Designing an antibody against Flavobacterium DNA topoisomerase IV

The target is DNA topoisomerase IV from Flavobacterium, possibly a single domain of it: MKNISSFILMLLFISCAKSQSIDCKKVHIGNFELNSKVSGKTKIVRTEKYQFETNEFMNVKSRYDIVWIDDCHYELRNRKLLSGTDKYNGEPTDIFKIEIVKIEGSKIFVKTSANFAKEVYDGEIDIVK

The starting antibody Fv, with VH and VL each numbered sequentially: VH: EVQLQQSGAELVRPGSSVKISCKGSGYTFTSYIMNWVKQRPGQGLEWIGQIVPASDITNYNGKFKGKATLTADKSSSTAYMQLSSLTSEDSAVYFCASLNFDLFTFKLFWGQGTSVTVSS VL: DIVLTQSPASLTVSLGQRATISCRASESVYDQGIDYLHWYQQKPGQPPKLLIYRASKLDSGIPARFSGSGSRTDFTLTINPVEADDVATYYCQQNINPKWTFGGGTKLEIK

Backbone model:
């Protein structure tokens, strides 16, 4: 039985090493854009409680509740369709989970996952003035 | 149960036009992008274009600009393709295909195909 | 337009063996963690049937003997083991930017 103490200490250091080298609070509120090679541009307005999304390609406006788990991790929950002729094709319990991994200039690099899928996708969000 | 039901076979004369339909049921028509695909006898698959029913935005294969016109009627969940100035090169089976754009899911439905025969 | 080049154009294998089909894209079909490359099976008189989406993901109801691999410009469909029901033509297709193109097809036959 080798290094159980060392392994436990490494896990504790990993937990403590969650300190913020990224100033993620700068993007908790503001205007952003997502660009998809399939569905075009989504304009994002983020407030303390909500993320509002507009996509002209799909002719949809929606709102999510936004919940910050910590400075660099947020969840989008409870999507509501605000305009358009379409209903969301997910479940009311769907949660999208976003990890901010880097902020460079006007670009936010993220990892996106969901509570109903195994996949994790890389993404880029543009900060708009 | 999802279905894309296409209109029936067409026998048409050169120089005329034809309009074929693709009616969707069992899914949310406006959450998907409707594509059209051509297949000549014994040949491969060729994309004609797409329409987004929610916004009426279209994208065409440049080869089919001026040949094909895509429209959609949201109230009837039906997409249409009009082919104009028909020649023997337009004799083919035409498929509709509806694809969602969701990050975490991939749903694709195909119509049964519509045969168009242009005879002199 | 992104050109998809499939090889071989036709392929003959024995039952129970492995079949491998290649698709090369003239430009990358990768964006933000997704390869927009898909594989279809088509039998005469039928519409195409989706097998693999986003390079490697098995569509619902498709047997696990179908698999896909590759990224960006180079992709492979593998059928292992080949069964009699697999006699068909196979196509790759991409939908980035979001125009579609198809590969030229690969006809699979059994010895």

All structures and binding outcomes here are computed rather than measured.

The sequence containing VH Ser55Lys, in CDR-H2, is predicted to bind about as tightly as the starting design. Serine hydrogen-bonds to the backbone of target Phe57; lysine bonds to the backbone of target Glu56 instead and lies against target Asn59. These contacts may offset those lost by VH Ala54 and Ile57. The start remains the running best.

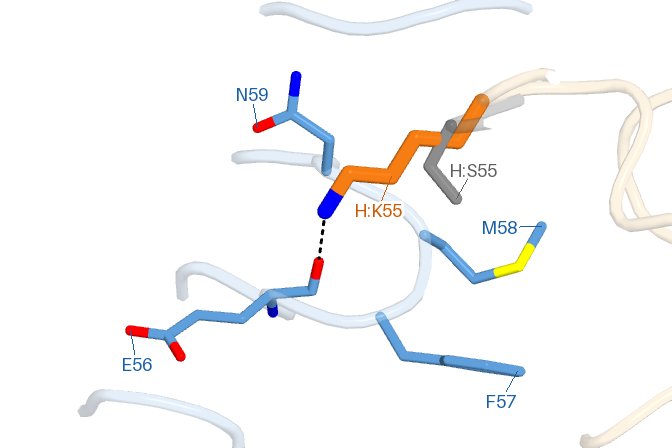
VH Ser55Lys near target Glu56 to Asn59, with the old side chain gray, the new one orange and target residues blue. The close-ups each come from a single predicted structure, whose polar contacts are dashed; the text goes by what most predictions agree on, which may be fewer bonds.

The predicted affinity conferred by VH Ile57Ala trails that of the running best. Both side chains in this CDR-H2 position touch target Phe57, but alanine's methyl group probably covers too little of the ring.

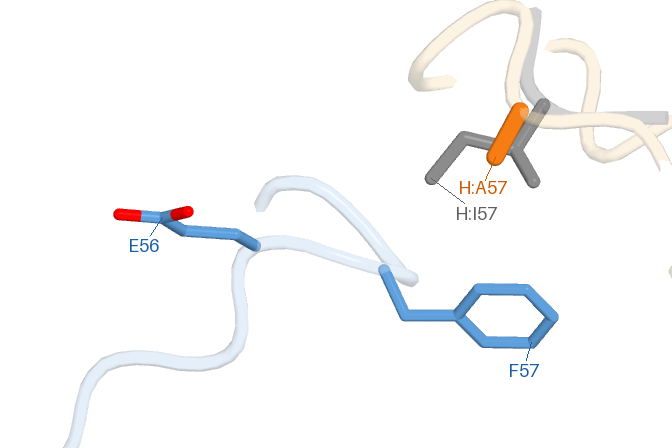
VH Ile57Ala beside target Glu56 and Phe57.

With VH Leu103Asp, in CDR-H3, modelled binding worsens. Leucine packs against target Tyr121, whereas aspartate contacts it through a backbone hydrogen bond. Replacing a greasy surface with a charge beside an aromatic ring probably costs more than that bond returns.

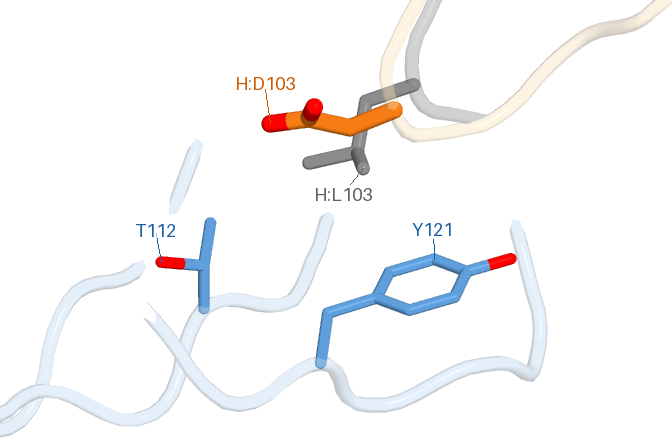
VH Leu103Asp with target Thr112 and Tyr121.

The mutant combining VH Ile57Pro and Phe104Ile is predicted to bind far worse, and the model cannot place it reliably on the target. In the running best, VH Ile57 rests on target Phe57, while VH Phe104 in CDR-H3 nestles among target Phe96, Thr112, Ser113, Ala114, Phe116, Ala117 and Tyr121. Proline could distort its loop, and isoleucine could fill that largely hydrophobic pocket poorly, but the effects cannot be separated.

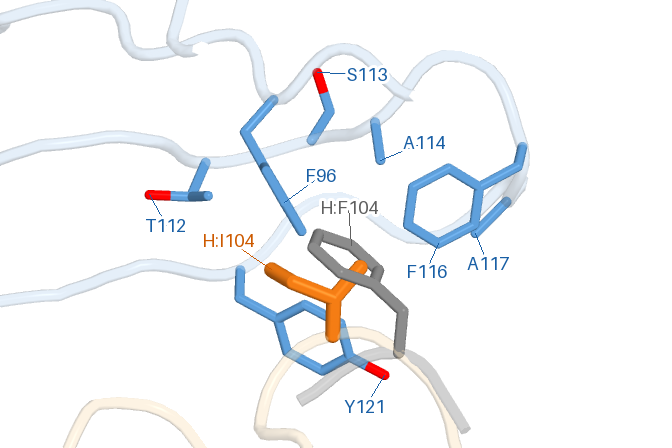
VH Phe104Ile with target Phe96, Thr112 to Ala114, Phe116, Ala117 and Tyr121.

Per the model, VH Asp102Glu probably boosts affinity, and this mutant becomes the running best. The CDR-H3 side chain keeps its charge and grows by a methylene. Neither version touches the target consistently, so the contacts do not explain the gain.

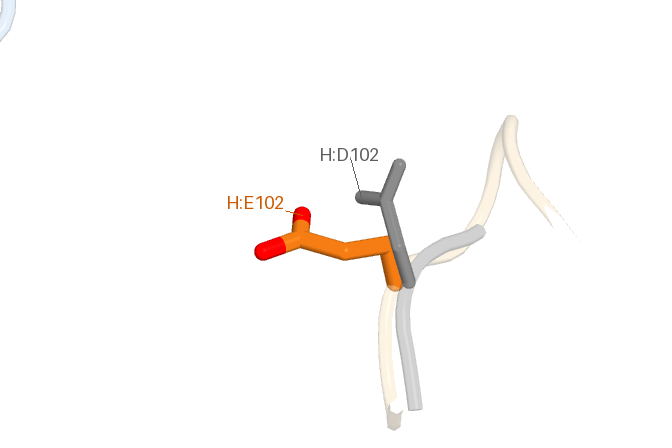
VH Asp102Glu, with no target residue close enough to draw.

The predicted effect of VH Asn59Glu on binding is a reduction. The asparagine in CDR-H2 only grazes target Phe57, and glutamate finds no lasting partner. VL Pro98 also loses touch with target Val38. A negative charge may be unwelcome here, though the contacts offer little explanation.

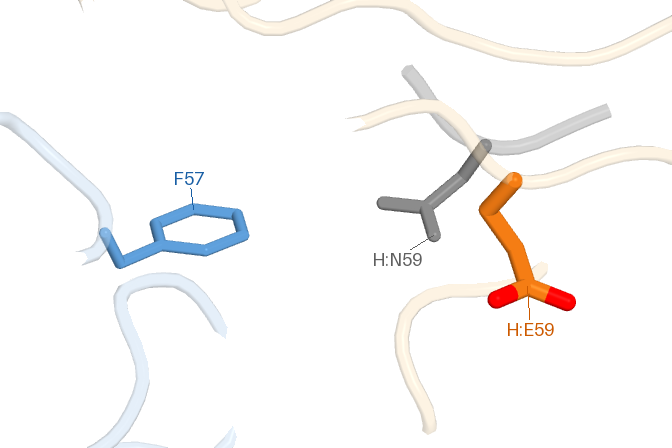
VH Asn59Glu near target Phe57.

The sequence containing VH Thr28Arg and Ser55Asn is expected to bind with roughly unchanged tightness, so neither is kept. Threonine in CDR-H1 packs against target Lys87 and hydrogen-bonds to target Asn89, while arginine merely brushes target Asp86 and Asn89. At VH position 55, the hydrogen bond shifts from the backbone of target Phe57 to that of Met58. The substitutions could each be harmless or could cancel out.

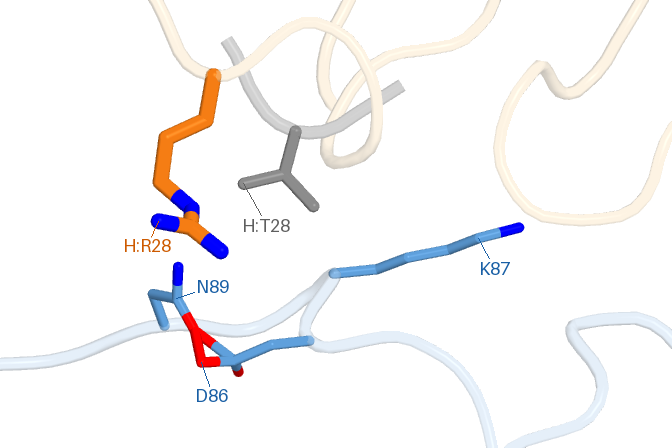
VH Thr28Arg with target Asp86, Lys87 and Asn89.

The computed affinity conferred by VL Gly33Trp falls far below that of the running best. Glycine in CDR-L1 lightly touches target Tyr121 and Asp122, and tryptophan presses against Asp122. Despite that added contact, the bulky ring may crowd the target strand or disrupt a loop shape that depends on glycine.

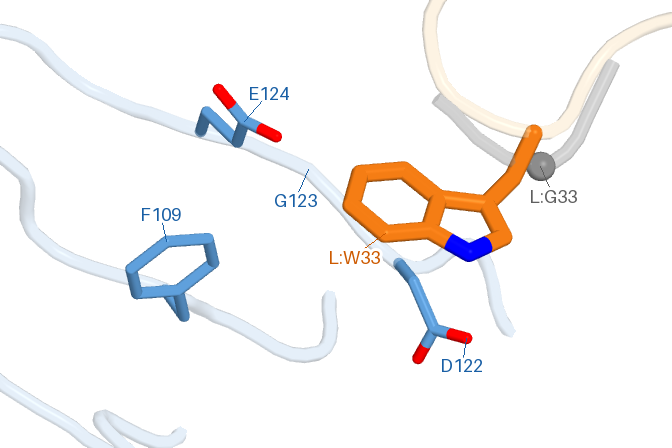
VL Gly33Trp with target Phe109, Asp122, Gly123 and Glu124.

With VH Phe104His, predicted binding worsens sharply. Of all the packing that phenylalanine makes in its pocket, histidine keeps only the contact with target Phe96, and neighboring VH Leu103 comes off target Tyr121. A smaller, polar ring appears to be a poor match for this hydrophobic site.

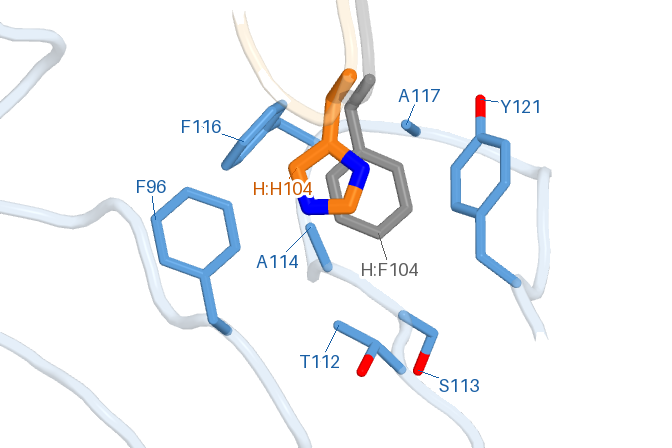
VH Phe104His with target Phe96, Thr112 to Ala114, Phe116, Ala117 and Tyr121.

The mutant carrying VL Asp31Gln and Asn97Asp probably binds worse, according to the model. Glutamine in CDR-L1 still lies against target Lys37 but lacks aspartate's complementary charge. In CDR-L3, the backbone-to-backbone hydrogen bond between VL position 97 and that lysine fades to a glancing contact. Either change could be responsible.

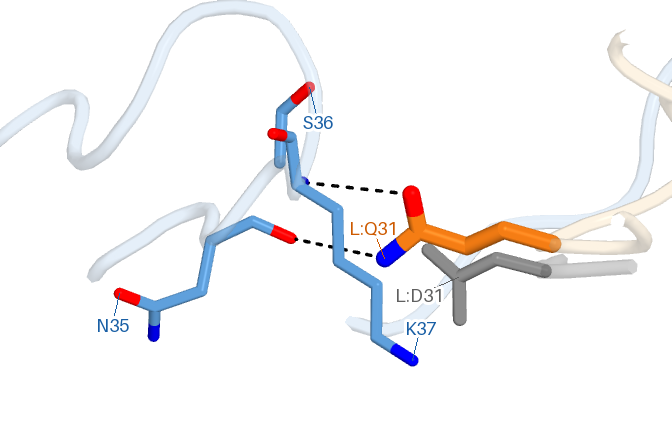
VL Asp31Gln with target Asn35, Ser36 and Lys37.

Per the model, VL Ile34Tyr probably lowers affinity. Both residues pack against target Tyr121 from CDR-L1, and VH even picks up contacts with target Thr85, Asp86 and Lys87. The contacts leave the decline unexplained, although compact isoleucine may simply fit better.

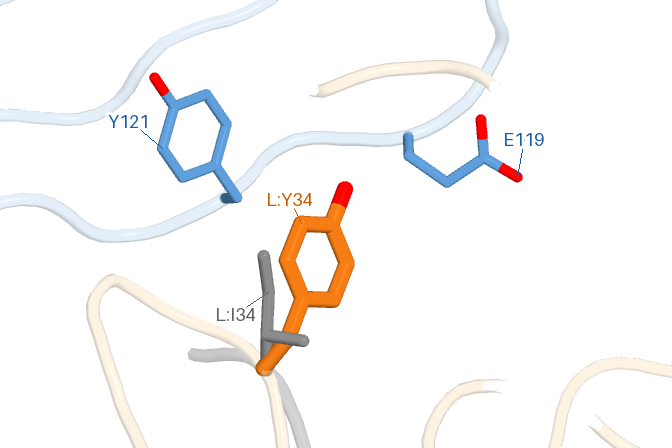
VL Ile34Tyr beside target Glu119 and Tyr121.

The joint effect of VH Ser31Phe and Phe101Asp on predicted binding is an improvement, and both enter the running best. Serine in CDR-H1 only skims the target, whereas phenylalanine settles against target Thr85, Lys87 and Asn89. In CDR-H3, aspartate gives up phenylalanine's packing on target Ser39 and Met58 and touches target Val38. The new ring's broad contact is a plausible source of the gain, but neither substitution is tested alone.

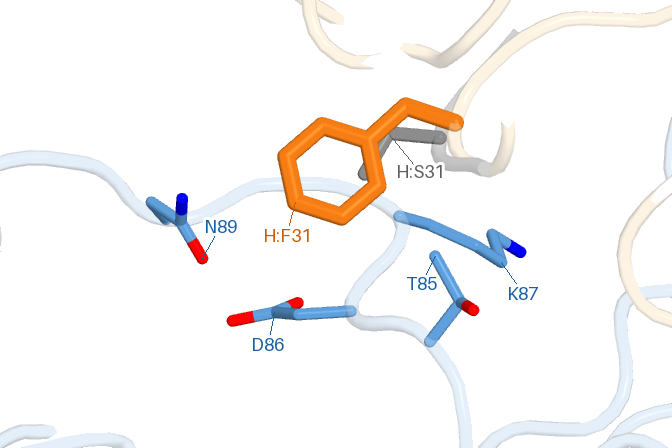
VH Ser31Phe with target Thr85, Asp86, Lys87 and Asn89.

The sequence containing VL Tyr36His is predicted to bind more tightly and becomes the running best. Histidine preserves tyrosine's packing on target Val38. Nearby in CDR-L1, VL Asp31 and Gly33 gain hydrogen bonds to the backbones of target Lys37 and Asp122, respectively, while VL Arg54 loses its bond to target Tyr121. The smaller ring may let the loop seat better, though the gained bonds also appear in VH Phe104His and so are no guarantee.

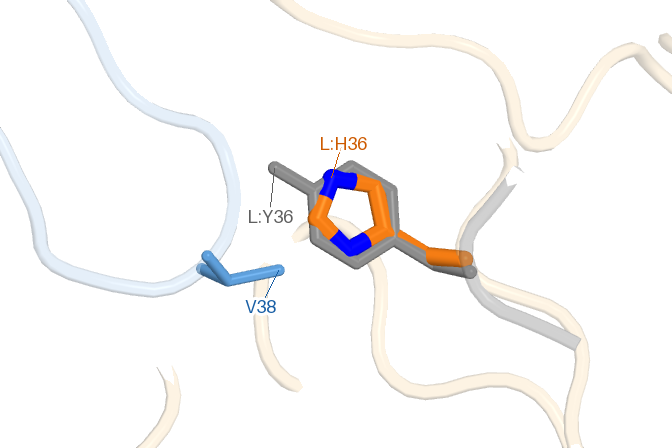
VL Tyr36His beside target Val38.

The modelled affinity conferred by VH Ser55Phe trails that of the running best. Phenylalanine packs against target Met58 and Asn59 but cannot replace serine's hydrogen bond to the target backbone, and VH Ile33 loses contact with target Met58. Lysine and asparagine each retain a bond to this loop's backbone, which suggests the position needs a donor.

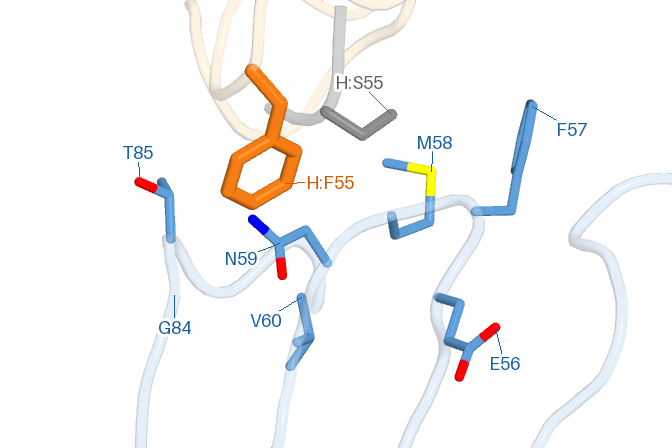
VH Ser55Phe with target Glu56 to Val60, Gly84 and Thr85.

With VH Phe104Arg, computed binding drops steeply. Like histidine, arginine holds on to target Phe96 but loses the rest of the pocket, and VH Leu103 slips off target Thr112. A long, charged side chain is probably costly to bury where phenylalanine sits.

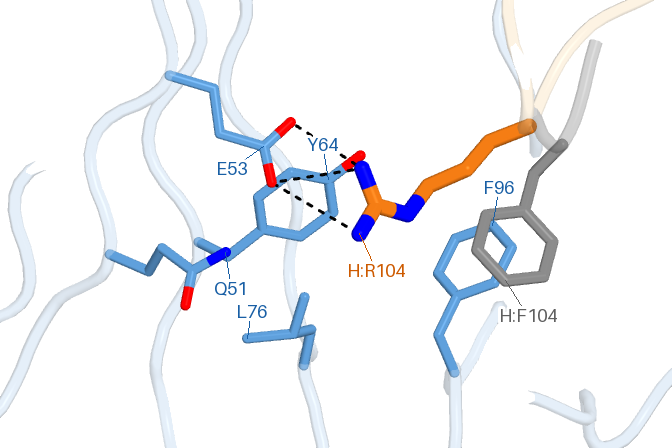
VH Phe104Arg, with the old binder laid onto the new pose, near target Gln51, Glu53, Tyr64, Leu76 and Phe96.

The VH Ile57Tyr mutant is predicted to bind about equally well and is not kept. Tyrosine rests on target Phe57 just as isoleucine does. Together with the alanine result, this suggests that the position needs enough nonpolar surface, with no evident bonus for a ring.

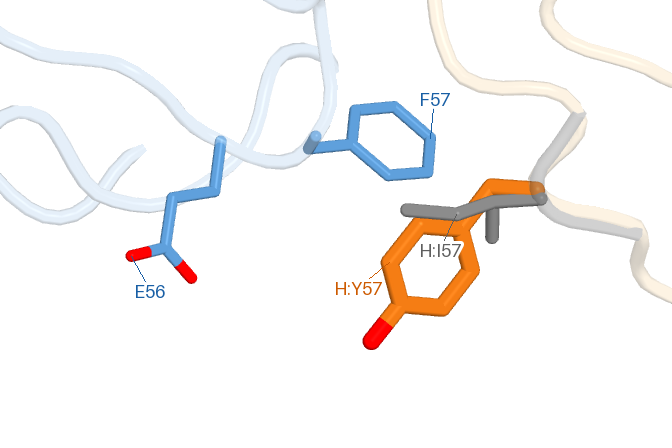
VH Ile57Tyr beside target Glu56 and Phe57.

Per the model, VH Ser55Thr with Asn59His probably leaves affinity about the same, so the running best stands. Threonine keeps the hydrogen bond to the backbone of target Phe57 and adds packing on target Met58 and Asn59. Histidine leans on target Phe57, which asparagine only grazes. These gains may be offset by VH Ala54 losing its bond to target Asn59 and VH Thr30 leaving target Thr85.

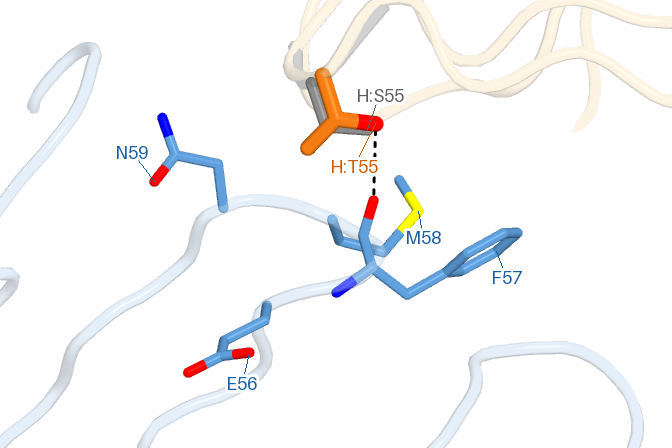
VH Ser55Thr with target Glu56, Phe57, Met58 and Asn59.

The best design overall carries VH Ser31Phe, Phe101Asp and Asp102Glu together with VL Tyr36His. Its interface is confidently modelled, and it is predicted to bind far better than the start.

The final sequence: VH: EVQLQQSGAELVRPGSSVKISCKGSGYTFTFYIMNWVKQRPGQGLEWIGQIVPASDITNYNGKFKGKATLTADKSSSTAYMQLSSLTSEDSAVYFCASLNDELFTFKLFWGQGTSVTVSS VL: DIVLTQSPASLTVSLGQRATISCRASESVYDQGIDHLHWYQQKPGQPPKLLIYRASKLDSGIPARFSGSGSRTDFTLTINPVEADDVATYYCQQNINPKWTFGGGTKLEIK

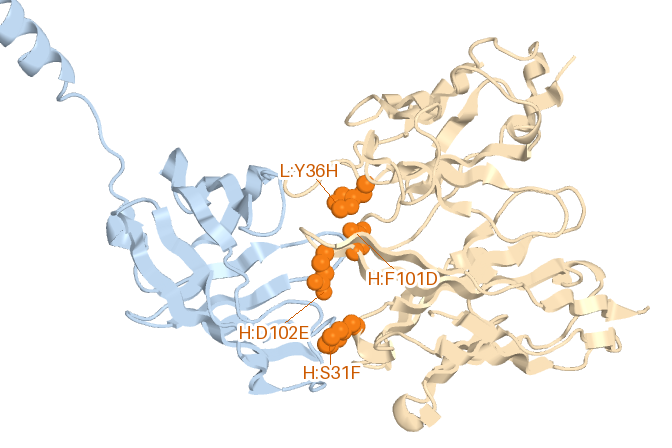
The final complex, with the target pale blue, the binder pale orange and the side chains that differ from the start as orange spheres.

Above all, the predictions favor phenylalanine at VH 104, filling the pocket lined by target Phe96, Thr112 to Ala114, Phe116, Ala117 and Tyr121. Beside it, they favor aliphatic side chains at VH 103 and VL 34 against target Tyr121. Around target Phe57 and Met58, the modelled interface uses VH Ile33 and Val52, a sizeable side chain such as isoleucine or tyrosine at VH 57, and a hydrogen-bond donor at VH 55.

On VL, they favor Gly33 against target Asp122, histidine over tyrosine at position 36 against target Val38, and keeping Asp31 and Asn97 at target Lys37. The salt bridge from VL Lys57 to target Glu119 persists but is never tested directly. VH Phe31, lying on target Lys87 to Asn89, is supported only as a pair with VH Asp101, and VH Glu102 is favored for reasons the contacts do not reveal.

The predictions argue against polar or charged replacements at VH 103 and 104, alanine at VH 57, glutamate at VH 59, and large rings at VH 55, VL 33 or VL 34, even when those rings make contact with the target.